# Tuning an antibody Fv against a Novosphingobium E2 component

The target was the dihydrolipoamide acyltransferase (E2) component of a Novosphingobium pyruvate/2-oxoglutarate dehydrogenase complex, possibly just one domain of it. The site consisted mainly of two loops and their flanking strands.

Target: MAVEILLPQTTPTAQRDRVTRWFAHDGDTVREGEPLFALESGNNTIAAPASGVLKINASSDASYEVGTVLGYID

Starting Fv: VH: EVQLQQSGAEIVRSGASVKLSCAASGFDVSSVNIHWVKQRPEQGLEWIGWILISAGLTAYAPKFQGKATMTADTSSNTAYLQLSRLTSEDTAVYFCNGALILGPNDLDLYWGQGTTLTVSS VL: DVLMTQTPLSLPVSLGDQASISCRSSQSLLNSEGNNVLEWYLQKPGQSPKLLIYKASIRASGVPDRFSGSGSGTDFTLKISRVEAEDLGVYYCFQGRHSPLTFGGGTKLEIK

A model of the two together, with the target as the first chain:
Amino acid sequence: MAVEILLPQTTPTAQRDRVTRWFAHDGDTVREGEPLFALESGNNTIAAPASGVLKINASSDASYEVGTVLGYID
Amino acid sequence: EVQLQQSGAEIVRSGASVKLSCAASGFDVSSVNIHWVKQRPEQGLEWIGWILISAGLTAYAPKFQGKATMTADTSSNTAYLQLSRLTSEDTAVYFCNGALILGPNDLDLYWGQGTTLTVSS
Amino acid sequence: DVLMTQTPLSLPVSLGDQASISCRSSQSLLNSEGNNVLEWYLQKPGQSPKLLIYKASIRASGVPDRFSGSGSGTDFTLKISRVEAEDLGVYYCFQGRHSPLTFGGGTKLEIK
Repeated sequence: MAVEILLPQTTPTAQRDRVTRWFAHDGDTVREGEPLFALESGNNTIAAPASGVLKINASSDASYEVGTVLGYID
Repeated sequence: EVQLQQSGAEIVRSGASVKLSCAASGFDVSSVNIHWVKQRPEQGLEWIGWILISAGLTAYAPKFQGKATMTADTSSNTAYLQLSRLTSEDTAVYFCNGALILGPNDLDLYWGQGTTLTVSS
Repeated sequence: DVLMTQTPLSLPVSLGDQASISCRSSQSLLNSEGNNVLEWYLQKPGQSPKLLIYKASIRASGVPDRFSGSGSGTDFTLKISRVEAEDLGVYYCFQGRHSPLTFGGGTKLEIK
């Protein structure tokens, strides 16, 4: 079953955040714990929550609401 | 009623570990980021990190890497903060918080009541 | 780490006074959407902190309109137009723009 990659709330009051960079490409195999994407707030680097094939729905350098599905790992 | 209920005060020996709890009611702990904050007397507030269990995501302030481990249990609707290799510097009040987002510029931020940890030598 | 400097450290007032608390950050807190990622909290004795202001100027639900936040970039101010007894406690600013997230050192609002 695919694991959804959700945009997290990196500050106690954040309602939106910007995906600044993906560290892998759509279709890449990723491993749990490796850097996966970065967010503007707090300059957070978010690790992959699972291993598998990455599907990116959300382009880099764009803002999304907290809870948006940015992609999934299958 | 929405609330975060934290576990009671702890006295723990230096060198040991402790696991503090933050139980959610009125919402699912899995659906929000739970943030943890440390307050020492006269030291003010320090951000520890957050966990979003539904996404399997965490982030820690560098000072707490290796000291703190955040987890959550969806069956008990409870977030946890584990502190390892305790020293006197870990003596503090620990808070959890989480926000329910209601819309643009509209949110409710809930704090737990705090758990006092005392590390004895 | 982004340093959050609050002044003054202690602010003695009489009830009914206007109070003003400054928070300065070592880096800009403005994000790409034009919002300052700056919050104000009040912690009353024996209680958890409570959110007063977020995005530098937006009052949280239930916060009286005598509280106002202003500023942008690196310089921010919290004002209380007429201090009431329930306003006494320690005020913290907080930034969420840069990792790690950091709080100011606090400003104690107390009766002189």

Every structure and binding effect here was computed rather than measured. H: and L: mark the binder's heavy and light chains, each numbered sequentially, and unprefixed residues are the target's. Each round mutated the reference, meaning the best design so far, and only improvements were carried forward.

## The Q9 and E40 loops

Round 1 changed N to S at position H:33, which hydrogen-bonded to Q9, and S to G at L:99, which lay against G42. Predicted binding improved, making this the reference. Both hydrogen bonds, to Q9 and G42, survived, and L:R97 gained one to N43. Smaller residues may have fitted these loops more easily.

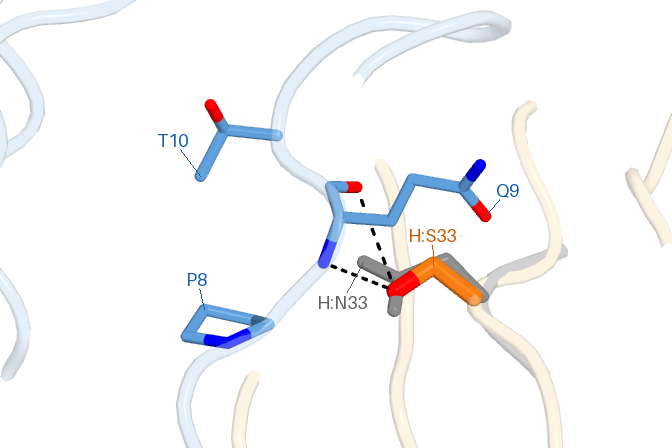
N to S at H:33 beside P8, Q9 and T10, with the old side chain gray, the new orange and the target blue. Only one of the repeated predictions is pictured each time, with dashes for its possible hydrogen bonds; the text follows the consensus of the predictions, so the two can differ.

Round 2 changed E to D at L:33 and R to E at L:97, which formed salt bridges with R16 and E40 respectively. The pair rendered the modelled binder less potent. L:D33 switched to R18 and S63, while L:E97 put a negative charge beside E40. Trading attraction for repulsion was the likely cost.

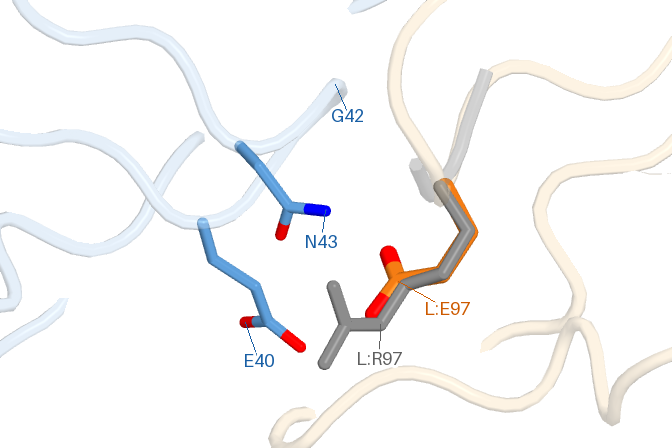
R to E at L:97 beside E40, G42 and N43.

## Around P8, Q15 and G42

Round 3 changed L to E at H:52 (against P8), L to I at H:57 (against P8, I46 and P49), and N to D at H:105 (backbone-bonded to Q15). The design was predicted to be superior to the reference and replaced it. Those contacts persisted, and the H:S33 and H:A99 backbones gained hydrogen bonds to Q9. These perhaps outweighed contacts lost elsewhere with L6, T10 and Q15.

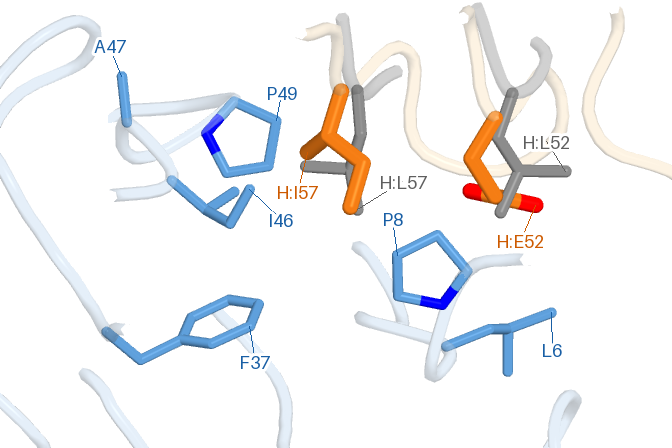
L to I at H:57 and L to E at H:52 near P8, I46 and P49.

Round 4 changed N to S at H:97, which grazed P12, and G to S at L:99, whose backbone bonded to G42. Computed binding was impaired. H:S97 remained marginal, while L:S99 pressed against G42 again. Together with round 1, this suggested that glycine suited that close backbone approach.

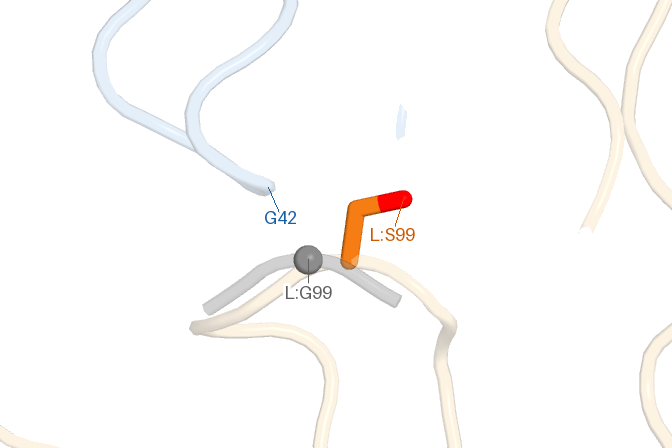
G to S at L:99 beside G42.

Round 5 changed E to M at H:52, against P8, and N to D at L:31, which brushed E40. Predicted binding fell. Methionine still met P8, but L:D31 sat near the like-charged E40, and both recently gained Q9 bonds vanished. Either effect could have contributed.

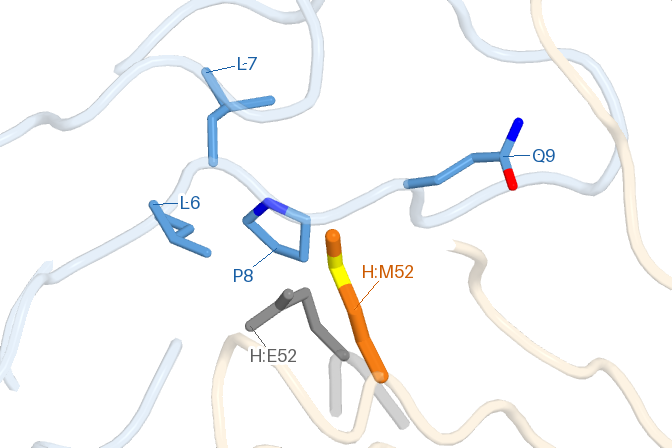
E to M at H:52 near L6, P8 and Q9.

Round 6 changed P to Y at H:104 and K to T at L:55, both skimming Q15, plus G to Q at L:99, beside G42. These rendered the binder far less potent in the model. The first two positions lost touch with Q15, and glutamine leaned on G42. Crowding there was plausible, though the contacts hardly explained so large a drop.

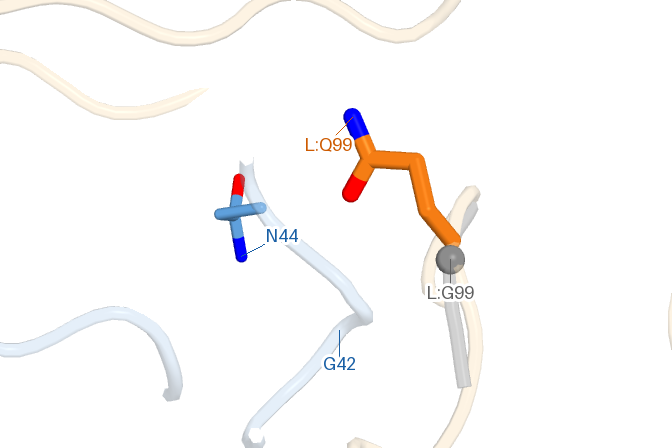
G to Q at L:99 beside G42 and N44.

Round 7 changed L to I at H:100, which had no lasting target contact, and P to K at H:104, at the edge of Q15. The result was predicted to be on par with the reference. Contacts stayed the same, suggesting that these side chains contributed little directly.

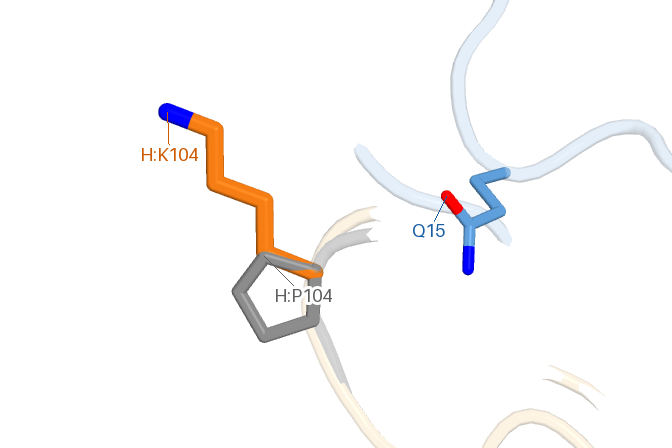
P to K at H:104 near Q15.

Round 8 changed I to M at H:57, on the P8, I46 and P49 patch, and G to Q at L:99, the partner of G42. Modelled binding suffered. Methionine additionally reached F37, but glutamine again pressed on G42, possibly outweighing any benefit from the broader hydrophobic contact.

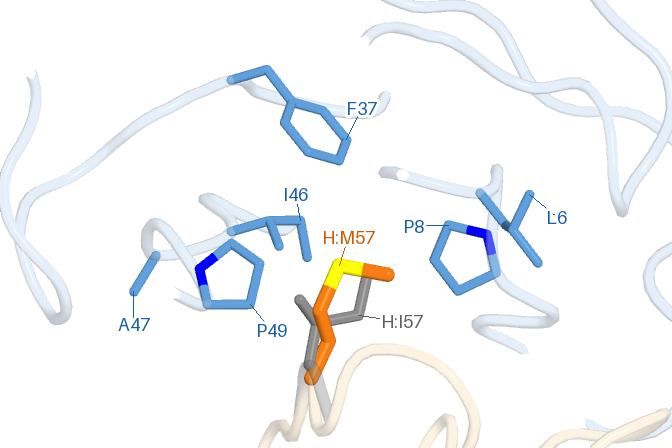
I to M at H:57 among P8, F37, I46 and P49.

## The flanking strands and neighbouring loops

Round 9 changed S to K at H:30 (clear of the target), E to D at L:33 (paired with R16), and V to Q at L:37 (grazing T11). Predicted binding was essentially unchanged. L:D33 took up R18 and S63, and L:Q37 hydrogen-bonded to S41. One arginine apparently substituted for another, which pointed further toward L:E97 as the problem in round 2.

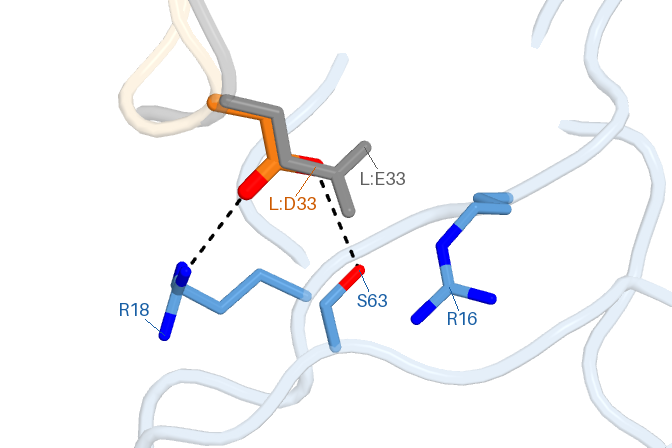
E to D at L:33 near R16, R18 and S63.

Round 10 changed S to K at H:30, L to I at H:100 and A to G at L:60, none previously in sustained target contact. The modelled binder was neither more nor less potent. H:K30 formed a salt bridge with E4, perhaps offset by the loss of two backbone bonds to Q9.

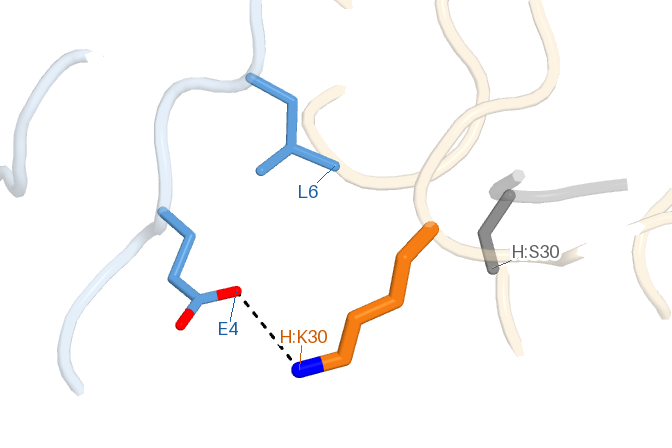
S to K at H:30 near E4 and L6, with the old binder laid onto the new pose.

Round 11 changed S to T at H:33 (bonded to Q9), I to L at H:57 (on the P8 patch), and E to D at L:33 (paired with R16). Expected binding matched the reference. Threonine and leucine kept their predecessors' contacts, and aspartate moved to R18 and S63. Isoleucine alone therefore seemed unlikely to explain round 3.

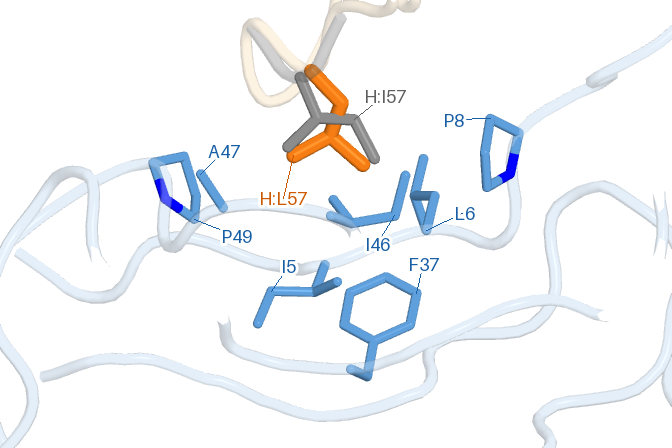
I to L at H:57 near P8, I46 and P49.

Round 12 changed S to T at H:33, S to L at L:32 and Y to N at L:54, which contacted Q9, E40 and T13 respectively. Computed binding was preserved. Threonine held Q9, leucine traded a hydrogen bond for packing against R18 and E40, and asparagine added a bond to T13. These exchanges seemingly balanced.

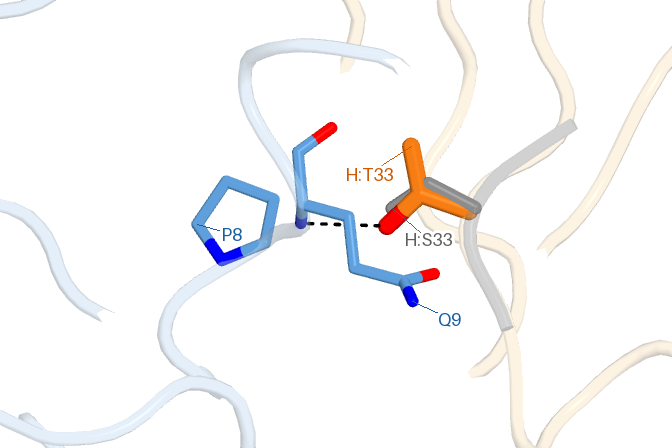
S to T at H:33 beside P8 and Q9.

Round 13 changed D to E at H:108, which lacked a regular target partner, and V to Q at L:37, just within reach of T11. Predicted binding held level. Glutamine bonded to S41, perhaps only repaying the cost of shedding water.

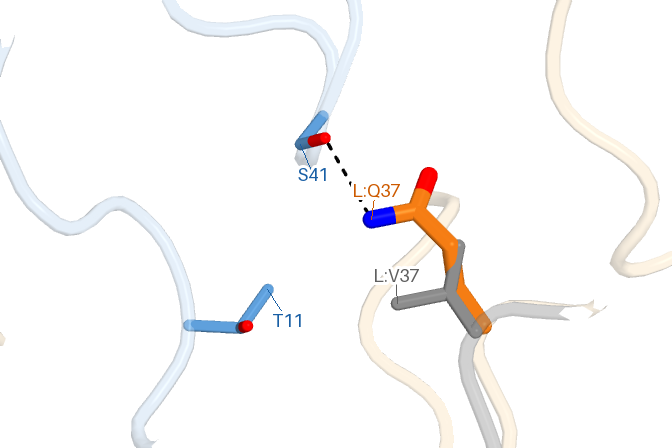
V to Q at L:37 near T11 and S41.

Round 14 paired that same V to Q at L:37, near T11, with S to K at the noncontacting H:30. Modelled potency stayed about the same. The S41 bond returned, again without apparent benefit, and lysine found no stable partner.

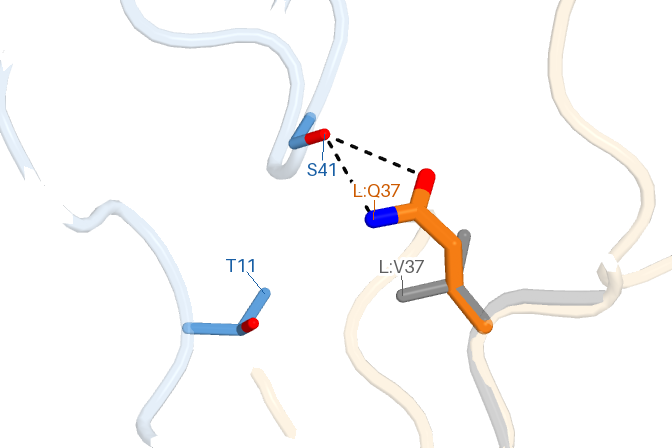
T11 and S41 alongside V to Q at L:37.

## The T11 to Q15 stretch

Round 15 changed I to V at H:57 (on the P8 patch), L to Y at H:109 (against P12), and L to E at L:101 (against T11). The design was predicted to be far inferior to the reference. Valine lost P49, tyrosine still met P12, and glutamate only brushed T10 and T11. Lost packing, added bulk and a poorly accommodated charge were all plausible causes.

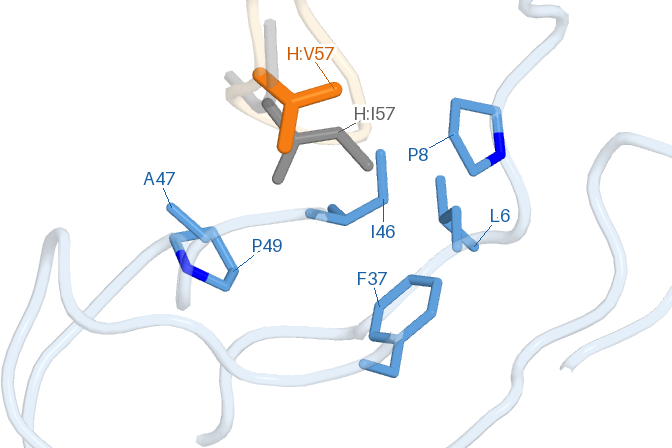
I to V at H:57 near P8, I46 and P49.

Round 16 changed D to L at H:105 (backbone-bonded to Q15), L to F at H:107 (against T13 and Q15), and G to A at L:99 (bonded to G42). Computed binding was severely impaired. H:L105 lost its hydrogen bond, phenylalanine kept both contacts, and alanine pressed on G42. A disturbed heavy-chain loop may have compounded crowding at G42.

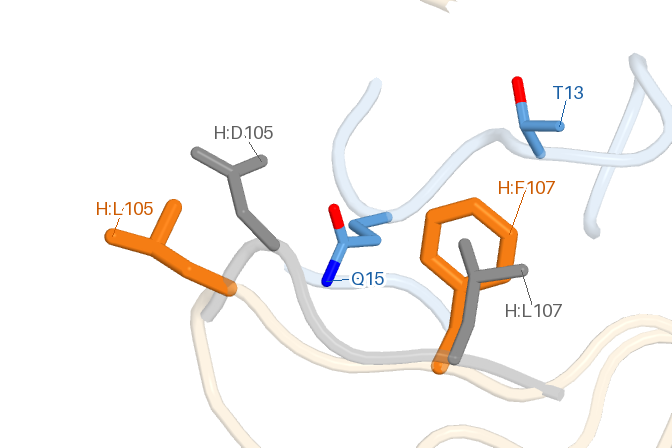
L to F at H:107 and D to L at H:105 beside T13 and Q15.

Round 17 changed L to E at H:107, against T13 and Q15, and Y to W at L:54, also against T13. Predicted binding declined. Glutamate exchanged packing on Q15 for a hydrogen bond, while tryptophan reached both residues. Added charge or bulk probably fitted poorly here.

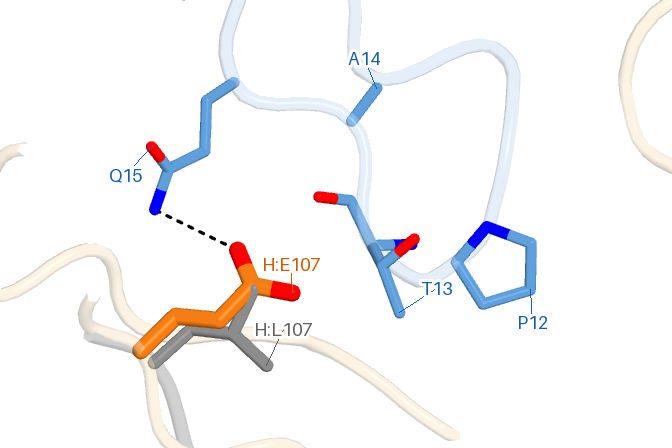
L to E at H:107 near T13 and Q15.

## The R16 and R18 edge

Round 18 changed E to D at L:33, paired with R16, and A to G at L:60, away from the contacts. The modelled binder was about equally potent. Aspartate again engaged R18 and S63, apparently an even trade.

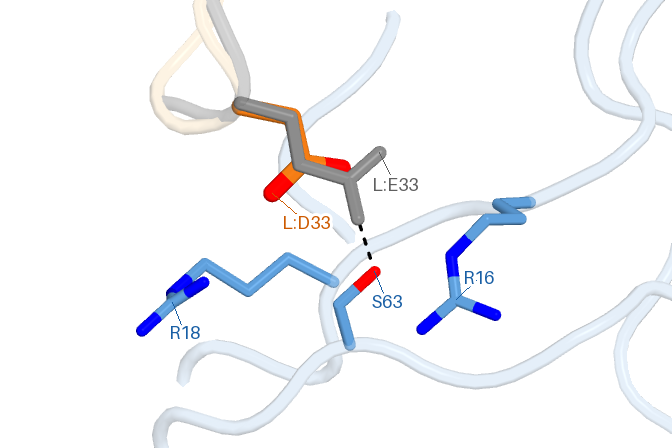
E to D at L:33 beside R16, R18 and S63.

## The whole interface

The best design came from round 3 and was predicted to bind far better than the start. It carried H:S33, H:E52, H:I57, H:D105 and L:G99, none of which was tested alone.

Final Fv: VH: EVQLQQSGAEIVRSGASVKLSCAASGFDVSSVSIHWVKQRPEQGLEWIGWIEISAGITAYAPKFQGKATMTADTSSNTAYLQLSRLTSEDTAVYFCNGALILGPDDLDLYWGQGTTLTVSS VL: DVLMTQTPLSLPVSLGDQASISCRSSQSLLNSEGNNVLEWYLQKPGQSPKLLIYKASIRASGVPDRFSGSGSGTDFTLKISRVEAEDLGVYYCFQGRHGPLTFGGGTKLEIK

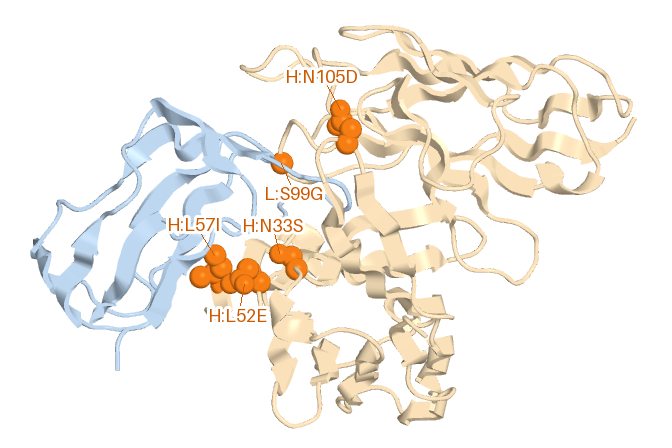
The final complex, with the target pale blue, the binder pale orange and side chains differing from the start as orange spheres.

The predictions favored a small hydroxyl residue at H:33 beside Q9, and hydrophobic cover over P8 and I46 from H:W50 and isoleucine or leucine at H:57. They favored keeping leucines at L:101, H:109 and H:107 along T11 to Q15, amid contacts from the unmutated H:H35, L:E39 and L:F94. The acids at H:52 and H:105 belonged to the best combination, though neither formed a salt bridge with the target.

Across the site, the models preferred arginine at L:97 for E40 and glycine at L:99 for G42, and accepted either acid at L:33. Extra polar contacts at the rim brought no evident gain. Judging from combined mutations, the things to avoid were negative charge near E40, any side chain at L:99, and acidic or aromatic replacements for those three leucines.